# Mutations in an antibody Fv modelled against a Sphingomonas DUF1963 protein

The target was a DUF1963 domain-containing protein from Sphingomonas, possibly a single domain of it.

Target sequence: MTTEKTQGDAAAILKRIGLELPPTAKSEFAEQNSGQDDSARLVAVMPMGDWKALLARLPMPESDQAPFEAEANFHLGADKGQWTPGKAKGLETVQLPWHGGAESLNLGIAPAGQDEVRLFIYWYQL

Starting Fv, with heavy (H:) and light (L:) chains each numbered sequentially and target residues left unprefixed: VH: EVQLQQSGTVLARPGASVKMSCEASGYTSTNFYIHWVKQRPGQGLEWIGAIYPGDGDTSYIQKFKGKAKLTAVTSTTSVYMELSSLTNEDSAVYYCTLDRLLSAKMYWGQGTLVTVSA VL: EIVLTQSPVTLSVTPGDSVSLSCRASRDVSSLLHWFQQTSHESPRLLIKYATSLNSGIPSRFSGSGSGTDFTLSINSVETEDFGMYFCQQEYDTSRTFGGGTKLEIK

Predicted starting complex, target first:
Amino acid sequence: MTTEKTQGDAAAILKRIGLELPPTAKSEFAEQNSGQDDSARLVAVMPMGDWKALLARLPMPESDQAPFEAEANFHLGADKGQWTPGKAKGLETVQLPWHGGAESLNLGIAPAGQDEVRLFIYWYQL
Amino acid sequence: EVQLQQSGTVLARPGASVKMSCEASGYTSTNFYIHWVKQRPGQGLEWIGAIYPGDGDTSYIQKFKGKAKLTAVTSTTSVYMELSSLTNEDSAVYYCTLDRLLSAKMYWGQGTLVTVSA
Amino acid sequence: EIVLTQSPVTLSVTPGDSVSLSCRASRDVSSLLHWFQQTSHESPRLLIKYATSLNSGIPSRFSGSGSGTDFTLSINSVETEDFGMYFCQQEYDTSRTFGGGTKLEIK
């Protein structure tokens, strides 16, 4: 009998992914799944300015194309429980090949109140 | 690509109200914020506030609370700004803008000139 | 509120001169500062994004430098189409304040 762990440790997930968030980031949700291919989901809120600094360090593709619009929600999967990217207003998404293309790091970013943003992370091994 | 089309020049008297529009094209969704900026002749730019067209949610800087009212038609890319109790200080060009969180691209409307005269 | 102070207010130059325009933020805004040009009564045109990145289609005579609180827009060998207003804007918070502008005019 196997029970999948639905609550993860945000710090452990970020270390596994190799992604450093600003110390001001507050985790709202963390989940990891182990199996044939590992995956993780994380939601964090951070100040807008810290997001912009993080963005400058990410290997972002040059993209303003329609496929990255939030209604597609393609890179983040379906809403489930506390994972609700489909309800995030102003959501923008991107898929990044990660660790030489062995993994996928899918990010979503949306405004969260006046001076904050909500970051959605969906990471998985390919 | 994204284009922001604004309504035309407005002539108004002191004390009146005016309403101007901004429509985004090149997108198929309403999942973005539209921001508004004021520029008086020979002056700098002032940020007014923003609206989310999907549900009409708004935010304003304090100076413009009560002066500007942002609205949207549900399920459209059209937003409106109404300026009330007009004075000469409201004479300006008003721009709508749209920017992306994942890029530095910023889109500006062509501006709406508002002239308030007695 | 984050205040951006631009200097000089007016800069009079001859075509071919090289100039630097200053923008100082009232607090650290990291590299989240943009430079715009506005000639005539047209909409502002983005020149430099994130302090140093030249926007697509902008001539290489424009460059940006700085981070934190002190930022500079440089124009190497000013051309006649460059005369007009230049504004900095911070994107560190949602107020997205602009500087008061620098007017670049012909001497």

Nothing was assayed, and all structures and effects on binding are model predictions.

## CDR-H3 and the light-chain loops

Variant 1, H:L102Y, was predicted to impair binding. In the starting design, the first template, this CDR-H3 leucine lay against W51, M60, E92, T93, V94 and I109, and its backbone hydrogen-bonded to E92. With tyrosine the complex could not be modelled reliably, perhaps because the ring was too large for the site.

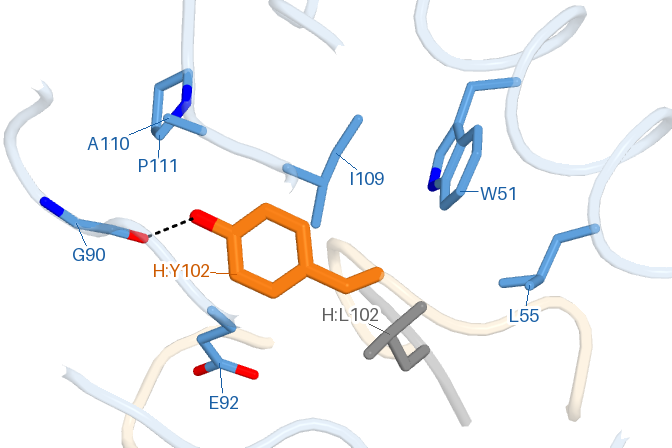
H:L102Y near W51, E92 and I109, with the old side chain in gray, the new one in orange and target residues in blue. These views use one predicted model apiece and draw its polar contacts as dashes; the text counts only contacts that most of the models share.

Following L:L32Y/L:D93H (variant 2), the Fv was predicted to bind about as strongly as the template. In CDR-L1, tyrosine kept the leucine's contact with K52 but lost G49. In CDR-L3, histidine removed a negative charge near D115 and only grazed that residue. Neither mutation was kept.

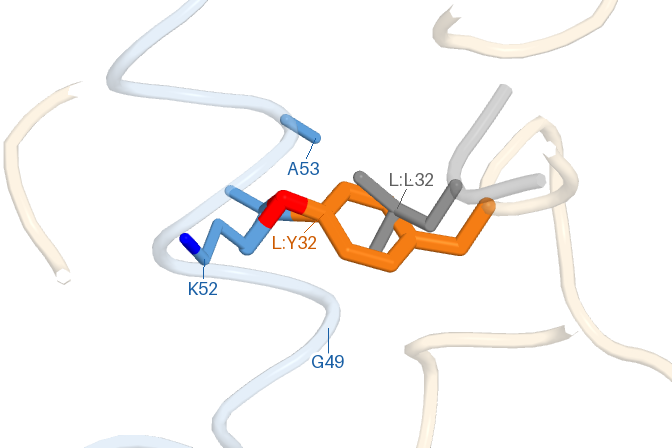
L:L32Y beside G49, K52 and A53.

When H:L102G was applied (variant 3), predicted binding rose sharply. Glycine gave up all the leucine's side-chain contacts but kept the backbone hydrogen bond to E92, and the Fv settled into a different position. In CDR-H1, H:Y27 gained a hydrogen bond to E92, H:N31 came to rest against E92, and H:Y33 moved from P111 to M48. The leucine had probably obstructed a better overall fit, and this variant became the template.

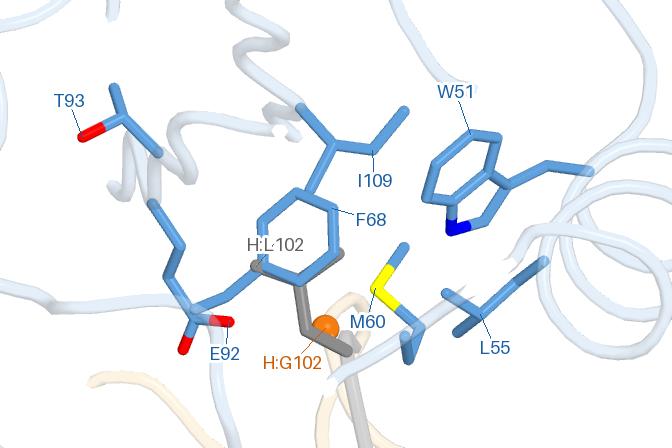
H:L102G with W51, M60, E92 and I109.

For the Fv carrying L:T94L (variant 4), predicted association was on par with the template. The CDR-L3 threonine had hydrogen-bonded to D115 through both side chain and backbone. Leucine kept the backbone bond and reached M48, apparently an even trade of a polar contact for a hydrophobic one. The template stayed unchanged.

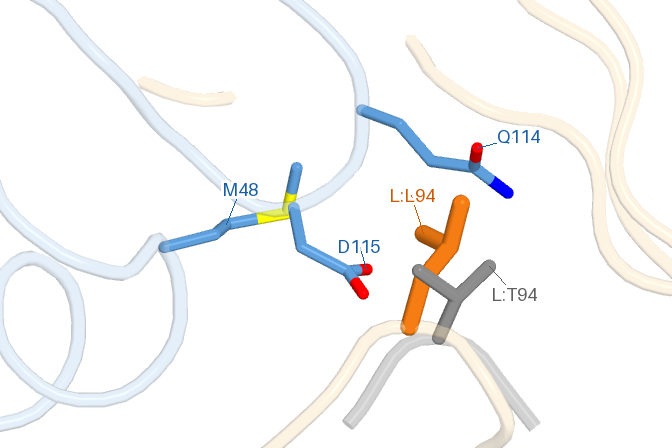
L:T94L with M48, Q114 and D115.

With H:G102D (variant 5), the modelled hold on the target loosened greatly. Aspartate touched A66 and F68 but placed its negative charge close to E92. The bonds to E92 from the H:102 backbone and from H:Y27 were lost, and new ones, including an H:K105 salt bridge to D64, did not compensate. Charge repulsion probably added to the cost of restoring a side chain.

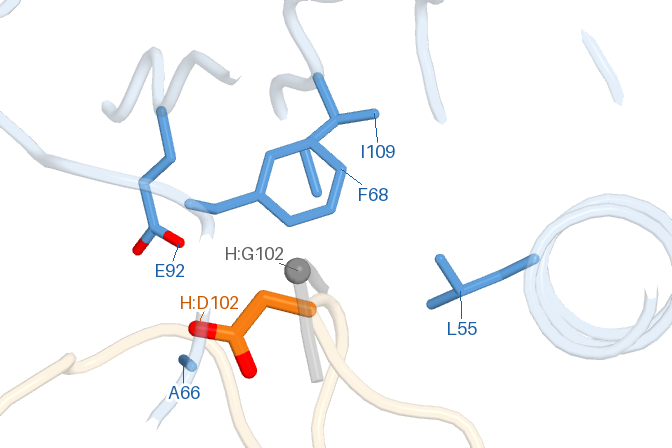
H:G102D near A66, F68 and E92.

## CDR-H1, CDR-H2 and neighbouring loops

Variant 6, H:N31D/H:D99Y/L:Y50F, was predicted to be a severe impairment. In the template, H:N31 hydrogen-bonded to E92 and the G90 backbone, H:D99 in CDR-H3 only brushed K52, and L:Y50 in CDR-L2 rested on K52, A53 and A56. The variant gave no dependable model of the complex. Replacing a hydrogen-bond donor with an acid beside E92 was a plausible cause, but the mutations could not be separated.

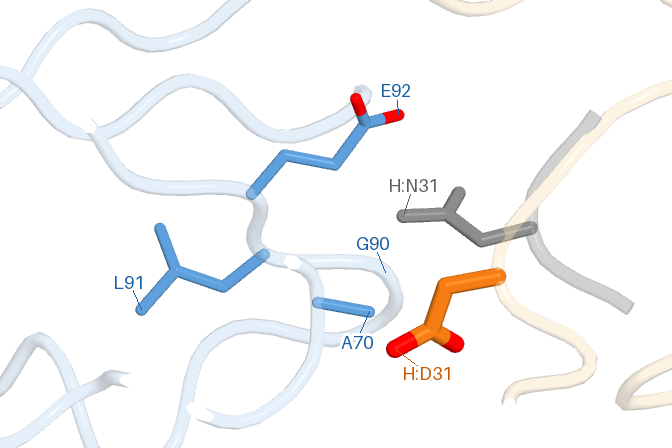
H:N31D beside G90, L91 and E92.

Following H:Y52G (variant 7), the Fv was expected to bind about as well as before. The CDR-H2 tyrosine had leaned on P111, whereas glycine made no lasting contact, suggesting that the ring contributed little on balance. The mutation was not kept.

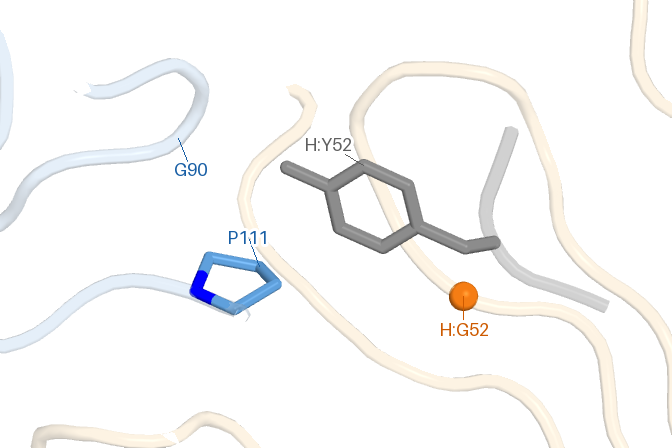
H:Y52G near G90 and P111.

When H:G102I was introduced (variant 8), predicted binding fell steeply. Isoleucine retained the backbone bond to E92 and contacted W51, M60, E92, V94 and I109, much as the original leucine had. The Fv shifted again: H:Y33 returned from M48 to P111, and H:Y27 lost its bond to E92. This reversal supported the inference that filling the hydrophobic site forced a poorer arrangement on the other loops.

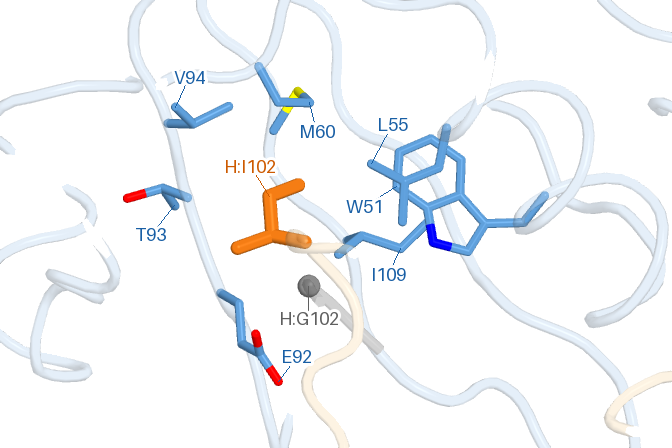
H:G102I among W51, M60, E92, V94 and I109.

For H:G102A/L:E91D (variant 9), predicted association was strongly disfavored relative to the template. The glycine had bonded to E92, while L:E91 in CDR-L3 had made only marginal contact with G49 and K52. No trustworthy bound arrangement emerged. Even a methyl group may be too much at H:102, although the shortened light-chain acid could also have been responsible.

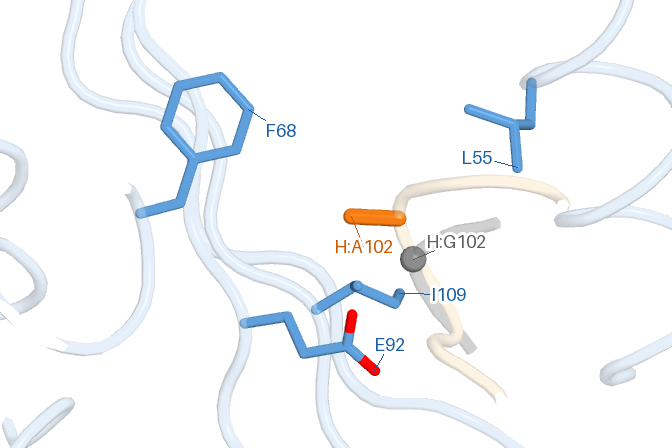
H:G102A near L55, F68, E92 and I109.

With H:Y52F/L:S56N (variant 10), the predicted hold loosened. Phenylalanine still lay against P111, and asparagine in CDR-L2 hydrogen-bonded to D64 as serine had. The contacts did not explain the decline.

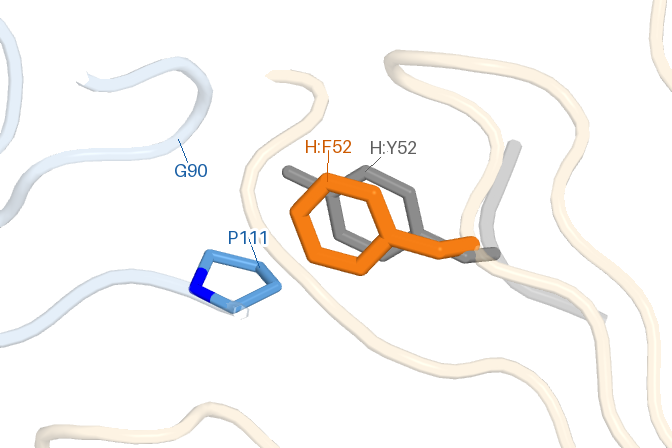
H:Y52F beside G90 and P111.

## CDR-L3 and the hydrophobic patch under CDR-H3

Variant 11, L:T94E, was a predicted impairment. Glutamate lost both of the threonine's hydrogen bonds to D115 and brought a like charge close to it, and H:G102 also lost its bond to E92. Because uncharged leucine had been tolerated here, repulsion was the likely cause.

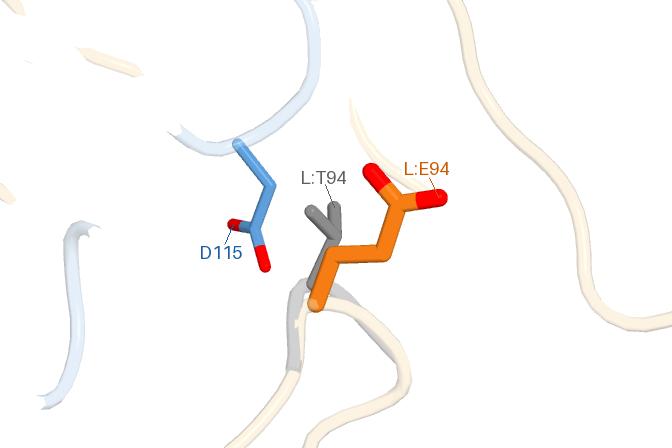
L:T94E next to D115.

Following H:D99Y/H:L101F/L:T94N (variant 12), the Fv was predicted to bind far more weakly. In the template, H:L101 sat among M48, I109, A110, P111 and V117, with its backbone bonded to W51. H:D99 lay at the edge of K52, and L:T94 bonded to D115. The complex could not be placed with confidence. Two new rings may have crowded CDR-H3, but this variant could not identify the responsible mutation.

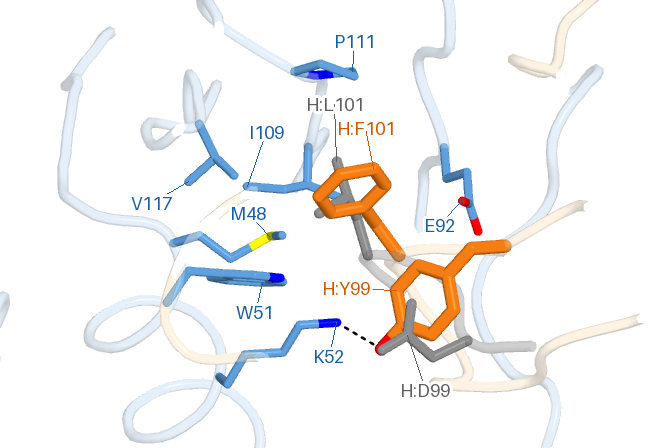
H:L101F and H:D99Y near M48, W51, K52 and I109.

When H:S103R was applied (variant 13), predicted binding dropped sharply. The serine's backbone had hydrogen-bonded to K52, whereas arginine lay against A66 instead. The H:G102 bond to E92 disappeared, as did the L:Y50 contacts with K52 and A53. The long, charged side chain probably displaced the loop, at a cost that a new L:Y92 bond to D50 did not offset.

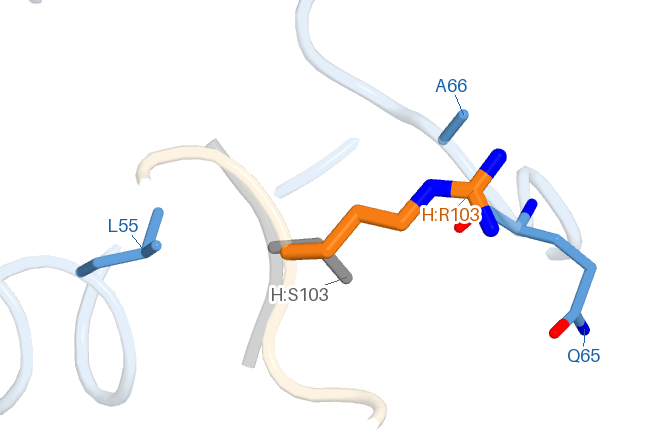
H:S103R near L55, Q65 and A66.

For the Fv carrying H:L101F alone (variant 14), predicted association was heavily disfavored. Phenylalanine kept M48, A110, P111 and the backbone bond to W51, but lost I109 and V117. The adjacent bonds from H:R100 to the F68 backbone and from H:G102 to E92 also broke. The flat ring apparently fitted this patch less well than branched leucine and disturbed its neighbours.

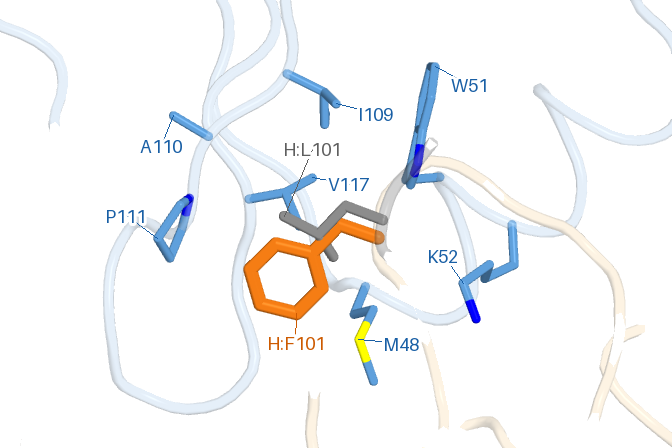
H:L101F with M48, I109, A110, P111 and V117.

With H:Y33V/H:L101W (variant 15), the modelled hold loosened greatly. Valine lost the tyrosine's contact with M48. Tryptophan reached G90 and hydrogen-bonded to its backbone, but gave up A110 and V117, and the H:G102 bond to E92 was again absent. This was consistent with a poor fit for rings at H:101, though H:Y33V may have shared the blame.

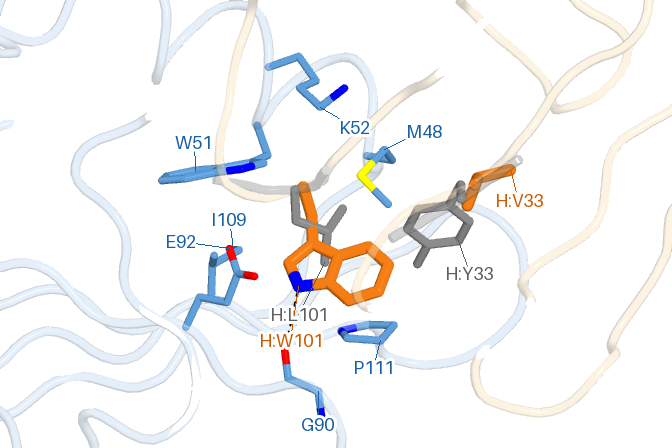
H:L101W and H:Y33V near M48, G90, I109 and P111.

## The target helix and the D115 loop

Variant 16, H:A104L/L:T94L/L:R96L, was a predicted improvement and became the template. In CDR-H3, alanine had scarcely reached L55, whereas leucine covered the nonpolar helix residues L55 and A56. L:L94 contacted M48 in place of the threonine's bonds to D115, and L:L96 lost the arginine's faint contact with M48. L:Y92 gained a backbone-to-backbone bond with G49 and L:L32 met K52, while L:Y50 left the helix. Since L:T94L alone had been neutral, the gain probably involved the added helix contact, the removal of the arginine, or both.

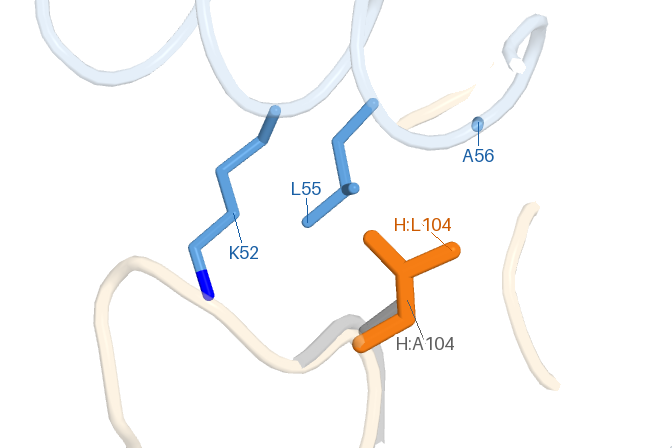
H:A104L beside K52, L55 and A56.

Following H:D55S/L:D93E (variant 17), the Fv was predicted to bind more strongly, and both mutations were kept. Neither the CDR-H2 position nor the CDR-L3 position contacted the target consistently, before or after. The only gain was a backbone hydrogen bond from L:L94 to D115. Any effect was presumably indirect and could not be assigned to either mutation.

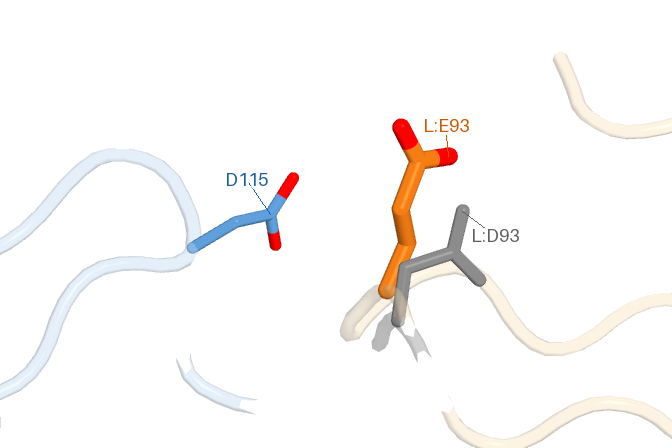
L:D93E near D115.

## Interface preferences

Variant 17 was the best design overall, with a confidently modelled interface and much stronger predicted binding than the starting Fv. It carried H:D55S/H:L102G/H:A104L and L:D93E/L:T94L/L:R96L.

Final sequence: VH: EVQLQQSGTVLARPGASVKMSCEASGYTSTNFYIHWVKQRPGQGLEWIGAIYPGSGDTSYIQKFKGKAKLTAVTSTTSVYMELSSLTNEDSAVYYCTLDRLGSLKMYWGQGTLVTVSA VL: EIVLTQSPVTLSVTPGDSVSLSCRASRDVSSLLHWFQQTSHESPRLLIKYATSLNSGIPSRFSGSGSGTDFTLSINSVETEDFGMYFCQQEYELSLTFGGGTKLEIK

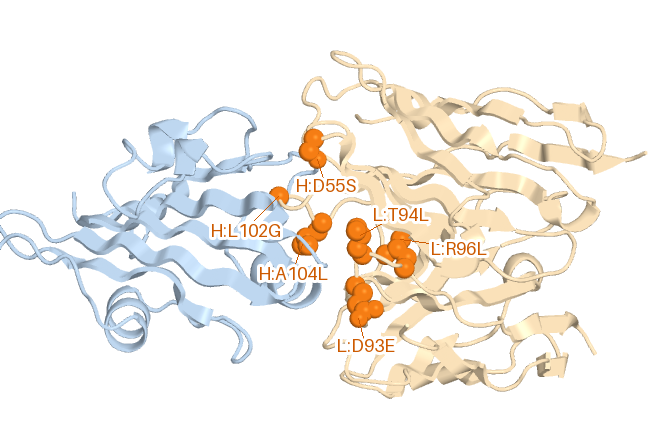
The final complex, with the target in pale blue, the Fv in pale orange and side chains that differ from the start as orange spheres.

The predictions favored an interface built around CDR-H3. H:101 suited leucine, lying among M48, I109, A110, P111 and V117. H:102 suited glycine, the only mutation that improved predicted binding by itself. Serine at H:103 preserved a backbone bond to K52, and leucine at H:104 covered L55 and A56, although its benefit was seen only in combination.

Around this core, E92 took polar contacts from H:Y27 and the H:G102 backbone, plus a salt bridge from H:R100. K52 paired with L:E91, L:Y92 bonded to G49 and D50, and H:Y33 and L:L94 flanked M48. L:94 accepted threonine or leucine, and the H:Y52 ring appeared dispensable where it was tested.

The predictions disfavored aromatic rings at H:101, arginine at H:103, and acids at H:102 or L:94, where they faced E92 and D115. Above all, they favored leaving H:102 without a side chain, since the extra hydrophobic contacts available there appeared to cost the rest of the interface its fit.